Designing a minibinder for a Sphingomonas aerolata ArsR/SmtB transcription factor

The target is an ArsR/SmtB family transcription factor from Sphingomonas aerolata.

Target sequence: MGYLPPMDRERARAALAALGNATRLDMVELIAKAGDAGALPSALADAVGIPRNLLGAHLLVLEKSGIVTAERQGRNRICRIDAPTLSALAEFIEEYSRASDVRQDP

Starting binder: SVEEFKELLLEILEAAGGNVSEKEFGEMVEELEEDVLEDEDEESEEEKEEMLEAVFEIEAEFLKRKAAQ

All structures and binding effects here are computed predictions, and none has been measured.

Q: Up, down or flat: predicted binding after the binder mutations I12V and E42H?

A: Up, by a lot. V12, in the first helix, keeps isoleucine's contacts with target A57 and L60, while loop position 42 has no steady contact before or after. Binder A15 gains target V61, and binder E31 stops packing against target R77. The smaller valine may let the helix settle closer, but neither mutation is tested alone. Both enter the current lead.

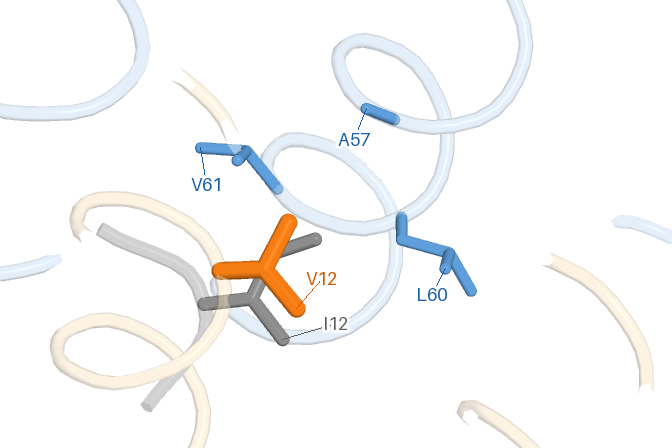
I12V near target A57, L60 and V61, with the old side chain gray, the new one orange and target residues blue. Dashes in these pictures mark polar contacts in a single prediction; a bond that most other predictions lack is treated as absent in the text.

Q: How does the F5V and M51R variant stack up against the current lead in predicted binding?

A: Far behind it. F5, in the first helix, rests against target N53 and L54, and M51, in the third, only grazes N53. The variant cannot be placed reliably on the target. Losing the aromatic ring could be responsible, as could the new charge.

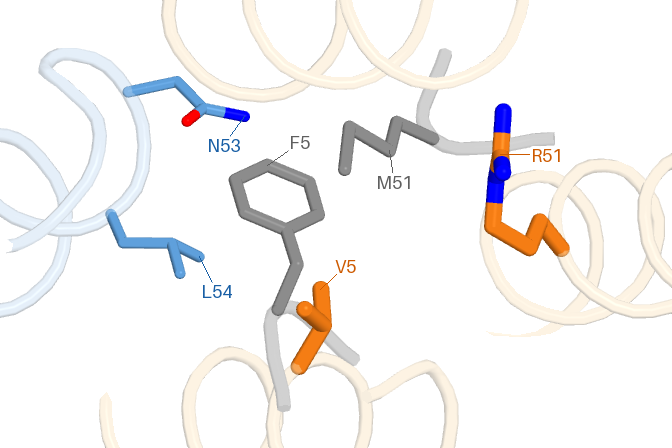
F5V and M51R with target N53 and L54.

Q: Claim: the L8M and M28F variant is predicted to bind better than the current lead. Agree or disagree?

A: Disagree; it is predicted to bind much worse. L8, in the first helix, sits against target L54, A57 and H58, and M28, in the second, against target L60 and K64. No dependable complex emerges. Both replacements are hydrophobic, which suggests that shape matters at one or both sites.

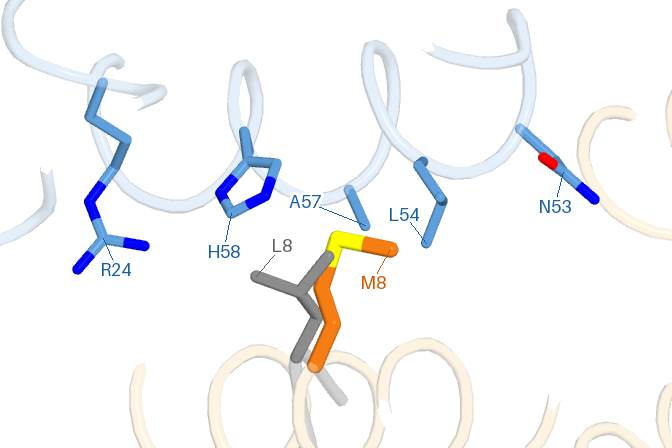
L8M among target R24, N53, L54, A57 and H58.

Q: Does D35N strengthen predicted binding?

A: No, it stays about the same. In the second helix, D35 touches target N53, and the similarly sized but neutral asparagine touches both R52 and N53. The negative charge seems dispensable, but the current lead keeps D35.

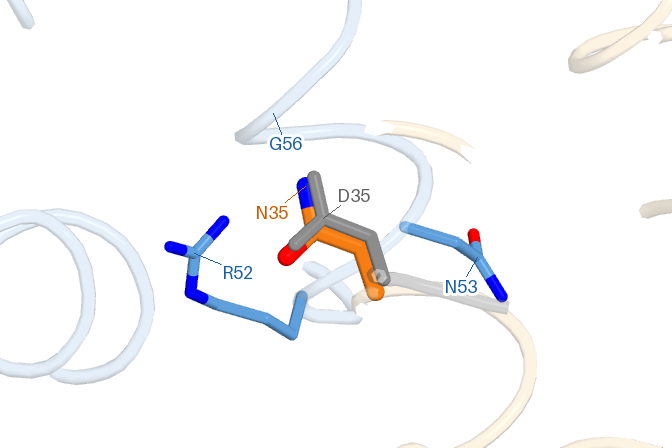
D35N beside target R52, N53 and G56.

Q: Any predicted binding penalty from S1G?

A: None; it's a bonus. Serine and glycine alike just brush target L54 from the tip of the binder, so the contacts do not explain the gain. G1 is carried forward.

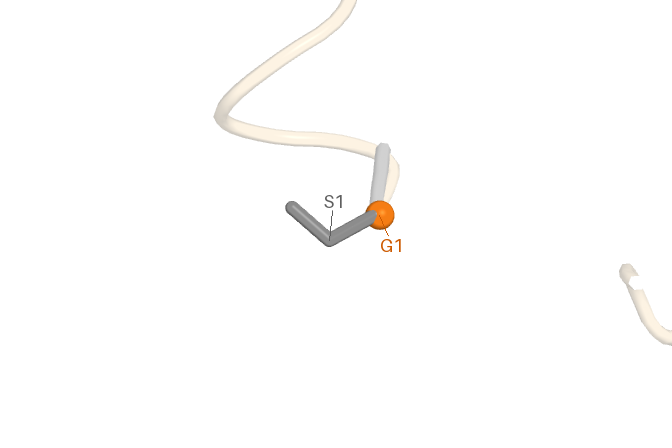
S1G, with no target residue near enough to be drawn.

Q: What's the predicted effect of F5L on binding?

A: Negative, and strongly so. Phenylalanine covers target N53 and L54, whereas leucine reaches only L54. Binder E43 also loses its hydrogen bond to N53. The broad ring probably supports this edge of the interface in a way smaller side chains cannot, which would fit the earlier F5V variant too.

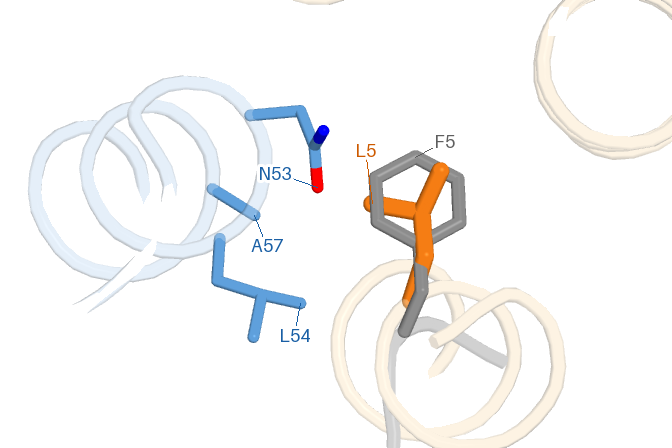
F5L next to target N53, L54 and A57.

Q: With G1L and A16K, does modelled binding go up, go down or stay flat?

A: Down. Position 1 still only skims target L54. In the first helix, A16 grazes target K64, and the longer lysine adds faint contacts with target R11, A14 and S65. Binder F5 gains target A57, V12 trades A57 for target V61 and a backbone hydrogen bond to K64, and M28 loses K64. A positive charge near R11 and K64 may be unwelcome, though giving up G1 could also account for the drop.

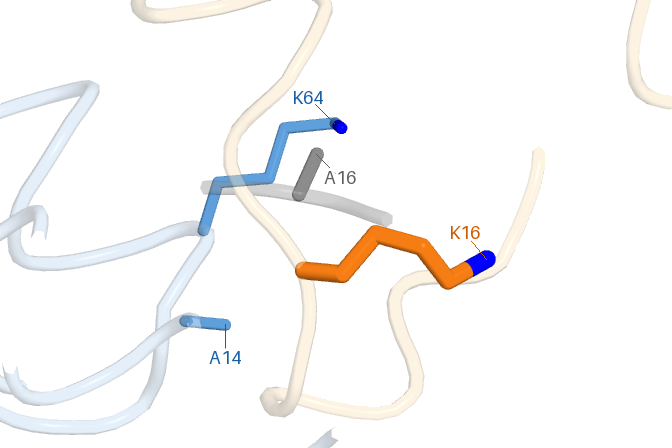
A16K near target A14 and K64, with the old binder laid onto the new pose.

Q: Where does the E43Y and E53Q variant stand against the current lead on predicted binding?

A: Ahead of it. In the loop after the second helix, E43 hydrogen-bonds to target N53. Tyrosine keeps such a bond and also lies against target P51 and N53, although binder D39 loses its own bond to N53. The binder's position 53, in the third helix, makes no lasting contact either way. Aromatic rings pack well on proline, so Y43 is the likelier contributor, but it is not tested alone. Both mutations join the current lead.

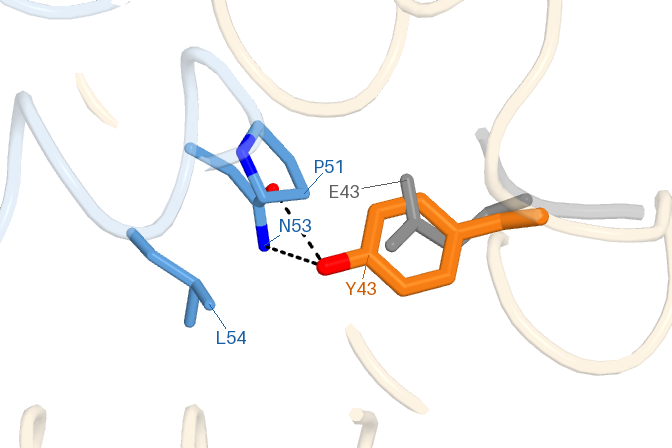
E43Y beside target P51, N53 and L54.

Q: Claim: L8F with Y43D improves predicted binding. Agree or disagree?

A: Disagree; the prediction is far worse, with no trustworthy binding arrangement. Phenylalanine may crowd leucine's place against target L54, A57 and H58, while aspartate removes the ring that covers target P51 and N53. Either change could be to blame.

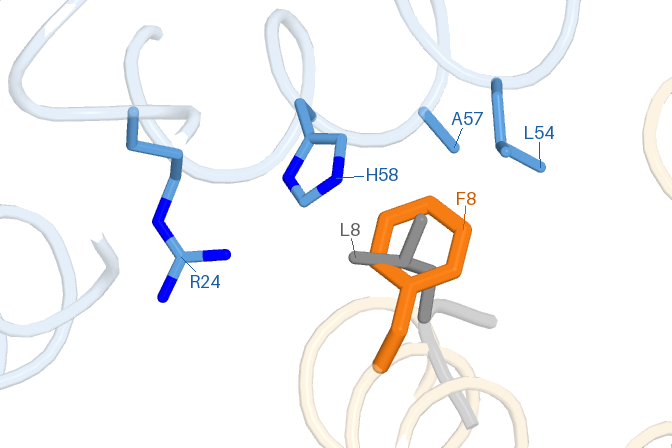
L8F among target R24, L54, A57 and H58.

Q: Are L8E and D35Q expected to strengthen binding?

A: No, they are expected to weaken it greatly. E8 keeps target L54 and hydrogen-bonds to target N21 and H58, but leaves A57. Q35 bonds to the backbone of target N53 and gives up aspartate's contact with R52. The binder shifts: its E11 gains target N21 and its V20 gains L60, while E4, F5 and V12 lose L54, N53 and L60, respectively. The new hydrogen bonds apparently fail to repay the lost packing.

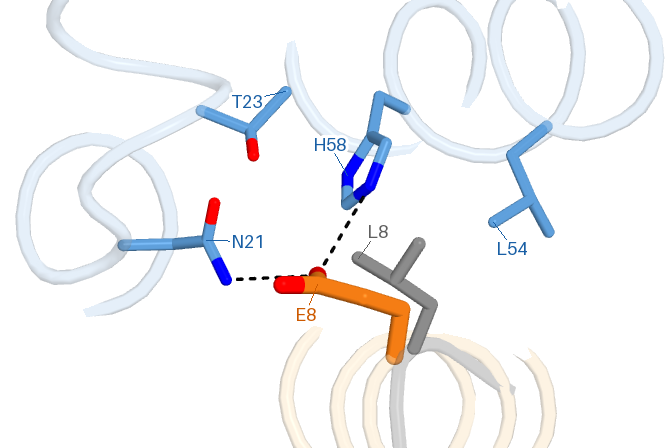
L8E near target N21, T23, L54 and H58, with the old binder overlaid on the new pose.

Q: Is there a modelled binding penalty from A15L and L32R?

A: Yes, a heavy one. L15, in the first helix, keeps target V61 and adds K64. R32, in the second, keeps leucine's contacts with target A57 and L60 and adds G56, but brings its positive charge close to target R52. Binder E11 gains V61 and V12 loses A57. Repulsion and crowding are plausible causes, though the two mutations cannot be separated.

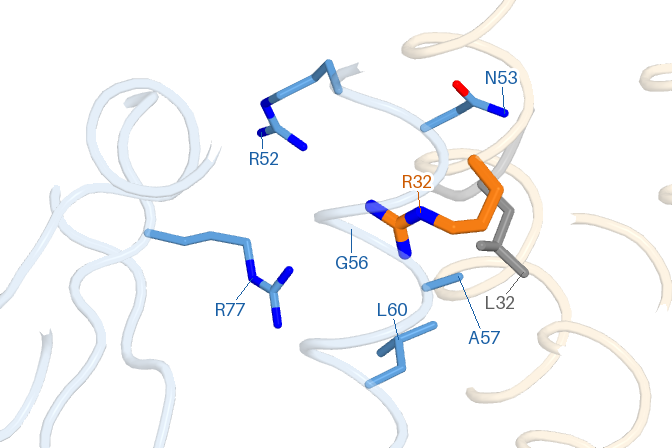
L32R with target R52, N53, G56, A57, L60 and R77.

Q: How do L8A and L32F affect predicted binding?

A: Negatively, and by a wide margin. Both leucines meet target A57, with L8 also covering L54 and H58, and L32 covering L60. The variant finds no convincing position on the target. Alanine may leave a hollow, while phenylalanine may be too bulky.

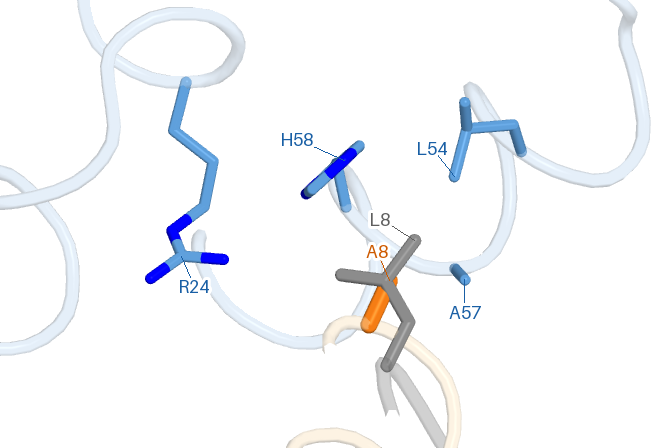
L8A among target R24, L54, A57 and H58.

Q: Up, down or flat: predicted binding after L32F alone?

A: Sharply down. The ring keeps target A57 but loses L60, and binder E31 no longer packs against target R77. This mutation is harmful by itself in the model. Together with the L32R variant, it suggests a space that fits leucine and little that is larger.

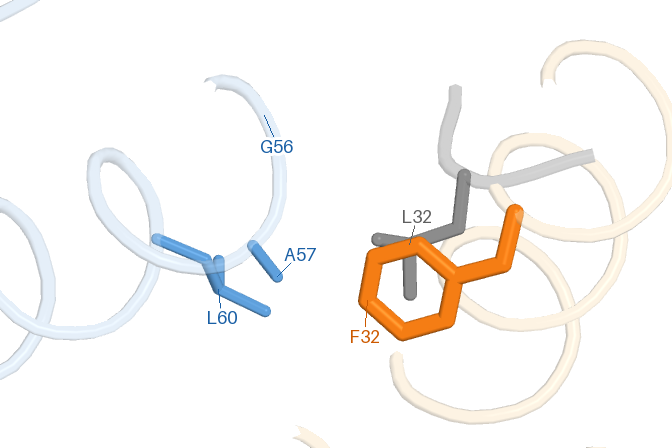
L32F against target G56, A57 and L60.

Q: How does E24R compare with the current lead on computed binding?

A: It falls far behind. E24, in the second helix, forms a salt bridge with target K64, whereas arginine holds no steady contact. Binder A15 also loses target V61, and E31 its packing on target R77. Reversing the charge probably removes an anchor for this end of the interface.

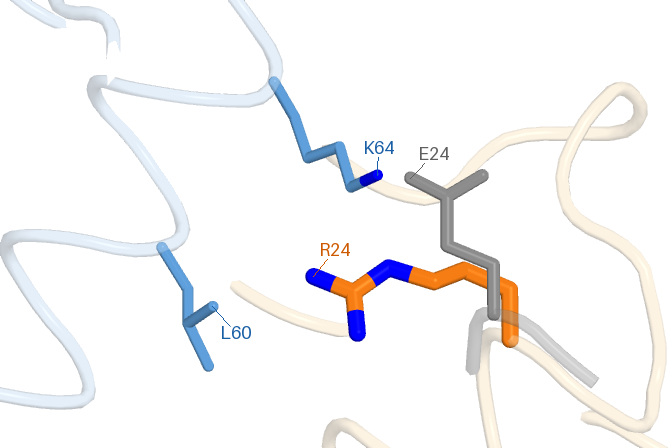
E24R near target L60 and K64.

Q: Claim: E31I makes a better binder in the model. Agree or disagree?

A: Disagree; predicted binding is about equal. E31, in the second helix, forms salt bridges with target R72 and R77 and packs against R77. Isoleucine retains only the packing. These bridges may be worth little, or the hydrophobic contact may make up for them. The current lead keeps E31.

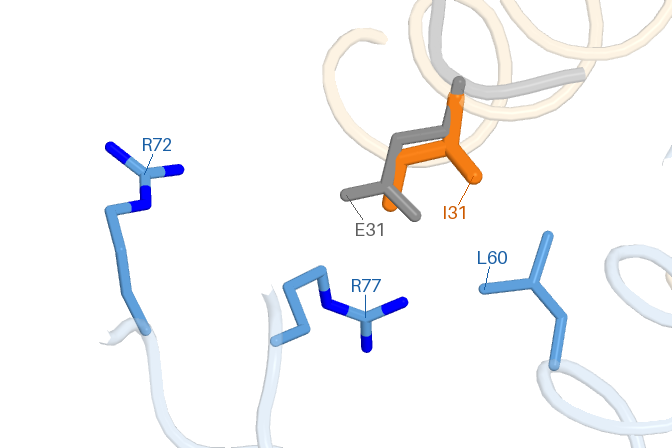
E31I near target L60, R72 and R77.

Q: Do E4S and E24Q strengthen predicted binding?

A: No, it becomes much weaker. E4, in the first helix, leans on target L54, and E24 pairs with target K64, but neither replacement holds a contact. The binder moves: its A15 gains K64 and its E31 packs and backbone-bonds with target N53, while F5, L8 and V12 lose N53, L54 and L60, respectively. As with E24R, the missing salt bridge is a likely cause, though E4S may contribute.

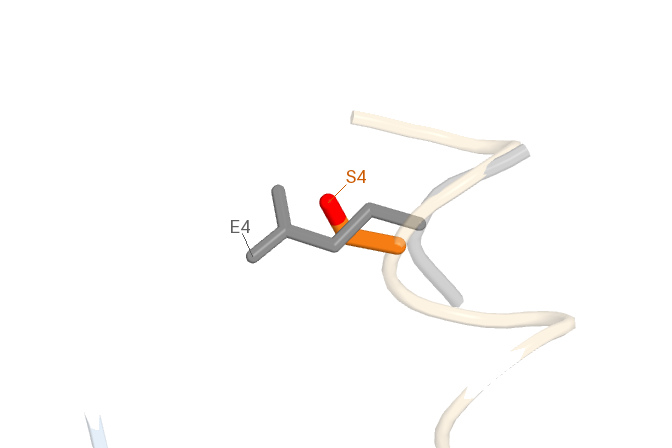
E4S with the old binder laid onto the new pose and no target residue close enough to be drawn.

Q: Which design comes out best overall?

A: The one from trial 8, carrying S1G, I12V, E42H, E43Y and E53Q. It is predicted to bind far better than the starting binder, with a confidently modelled interface in which H42 also rests on target P51.

Final binder: GVEEFKELLLEVLEAAGGNVSEKEFGEMVEELEEDVLEDEDHYSEEEKEEMLQAVFEIEAEFLKRKAAQ

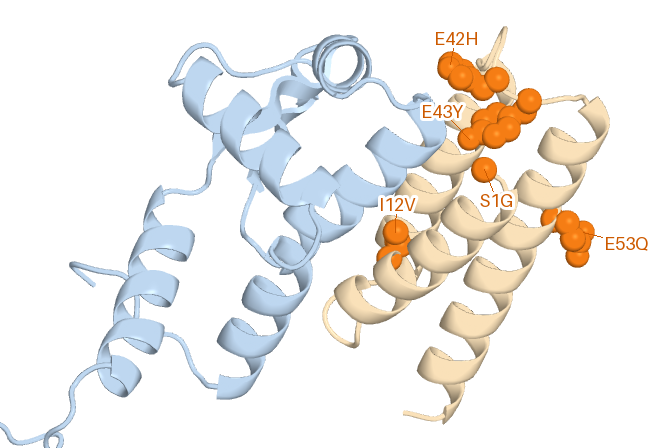
The final complex, with the target pale blue, the binder pale orange and side chains that differ from the start as orange spheres.

Q: What does this target want from a binder?

A: The predictions favor closely fitted hydrophobic side chains along the target helix from N53 to V61. That means phenylalanine at binder position 5 and leucine at 32, each supported by a single mutation, and leucine at 8, whose replacements all fare badly but always come paired. V12, A15 and M28 complete this surface.

At the edges, the predictions favor glutamate at binder position 24 facing target K64, glycine at 1, and probably tyrosine at 43 over target P51 and N53. Binder E11 pairs with target R24 but is untested. Position 31 accepts isoleucine and 35 accepts asparagine, with no predicted gain.

The predictions argue against shrinking F5, enlarging L32 or removing the negative charge at 24. More tentatively, they warn against placing positive charges near target R52 or K64, and against trading central hydrophobic packing for hydrogen bonds.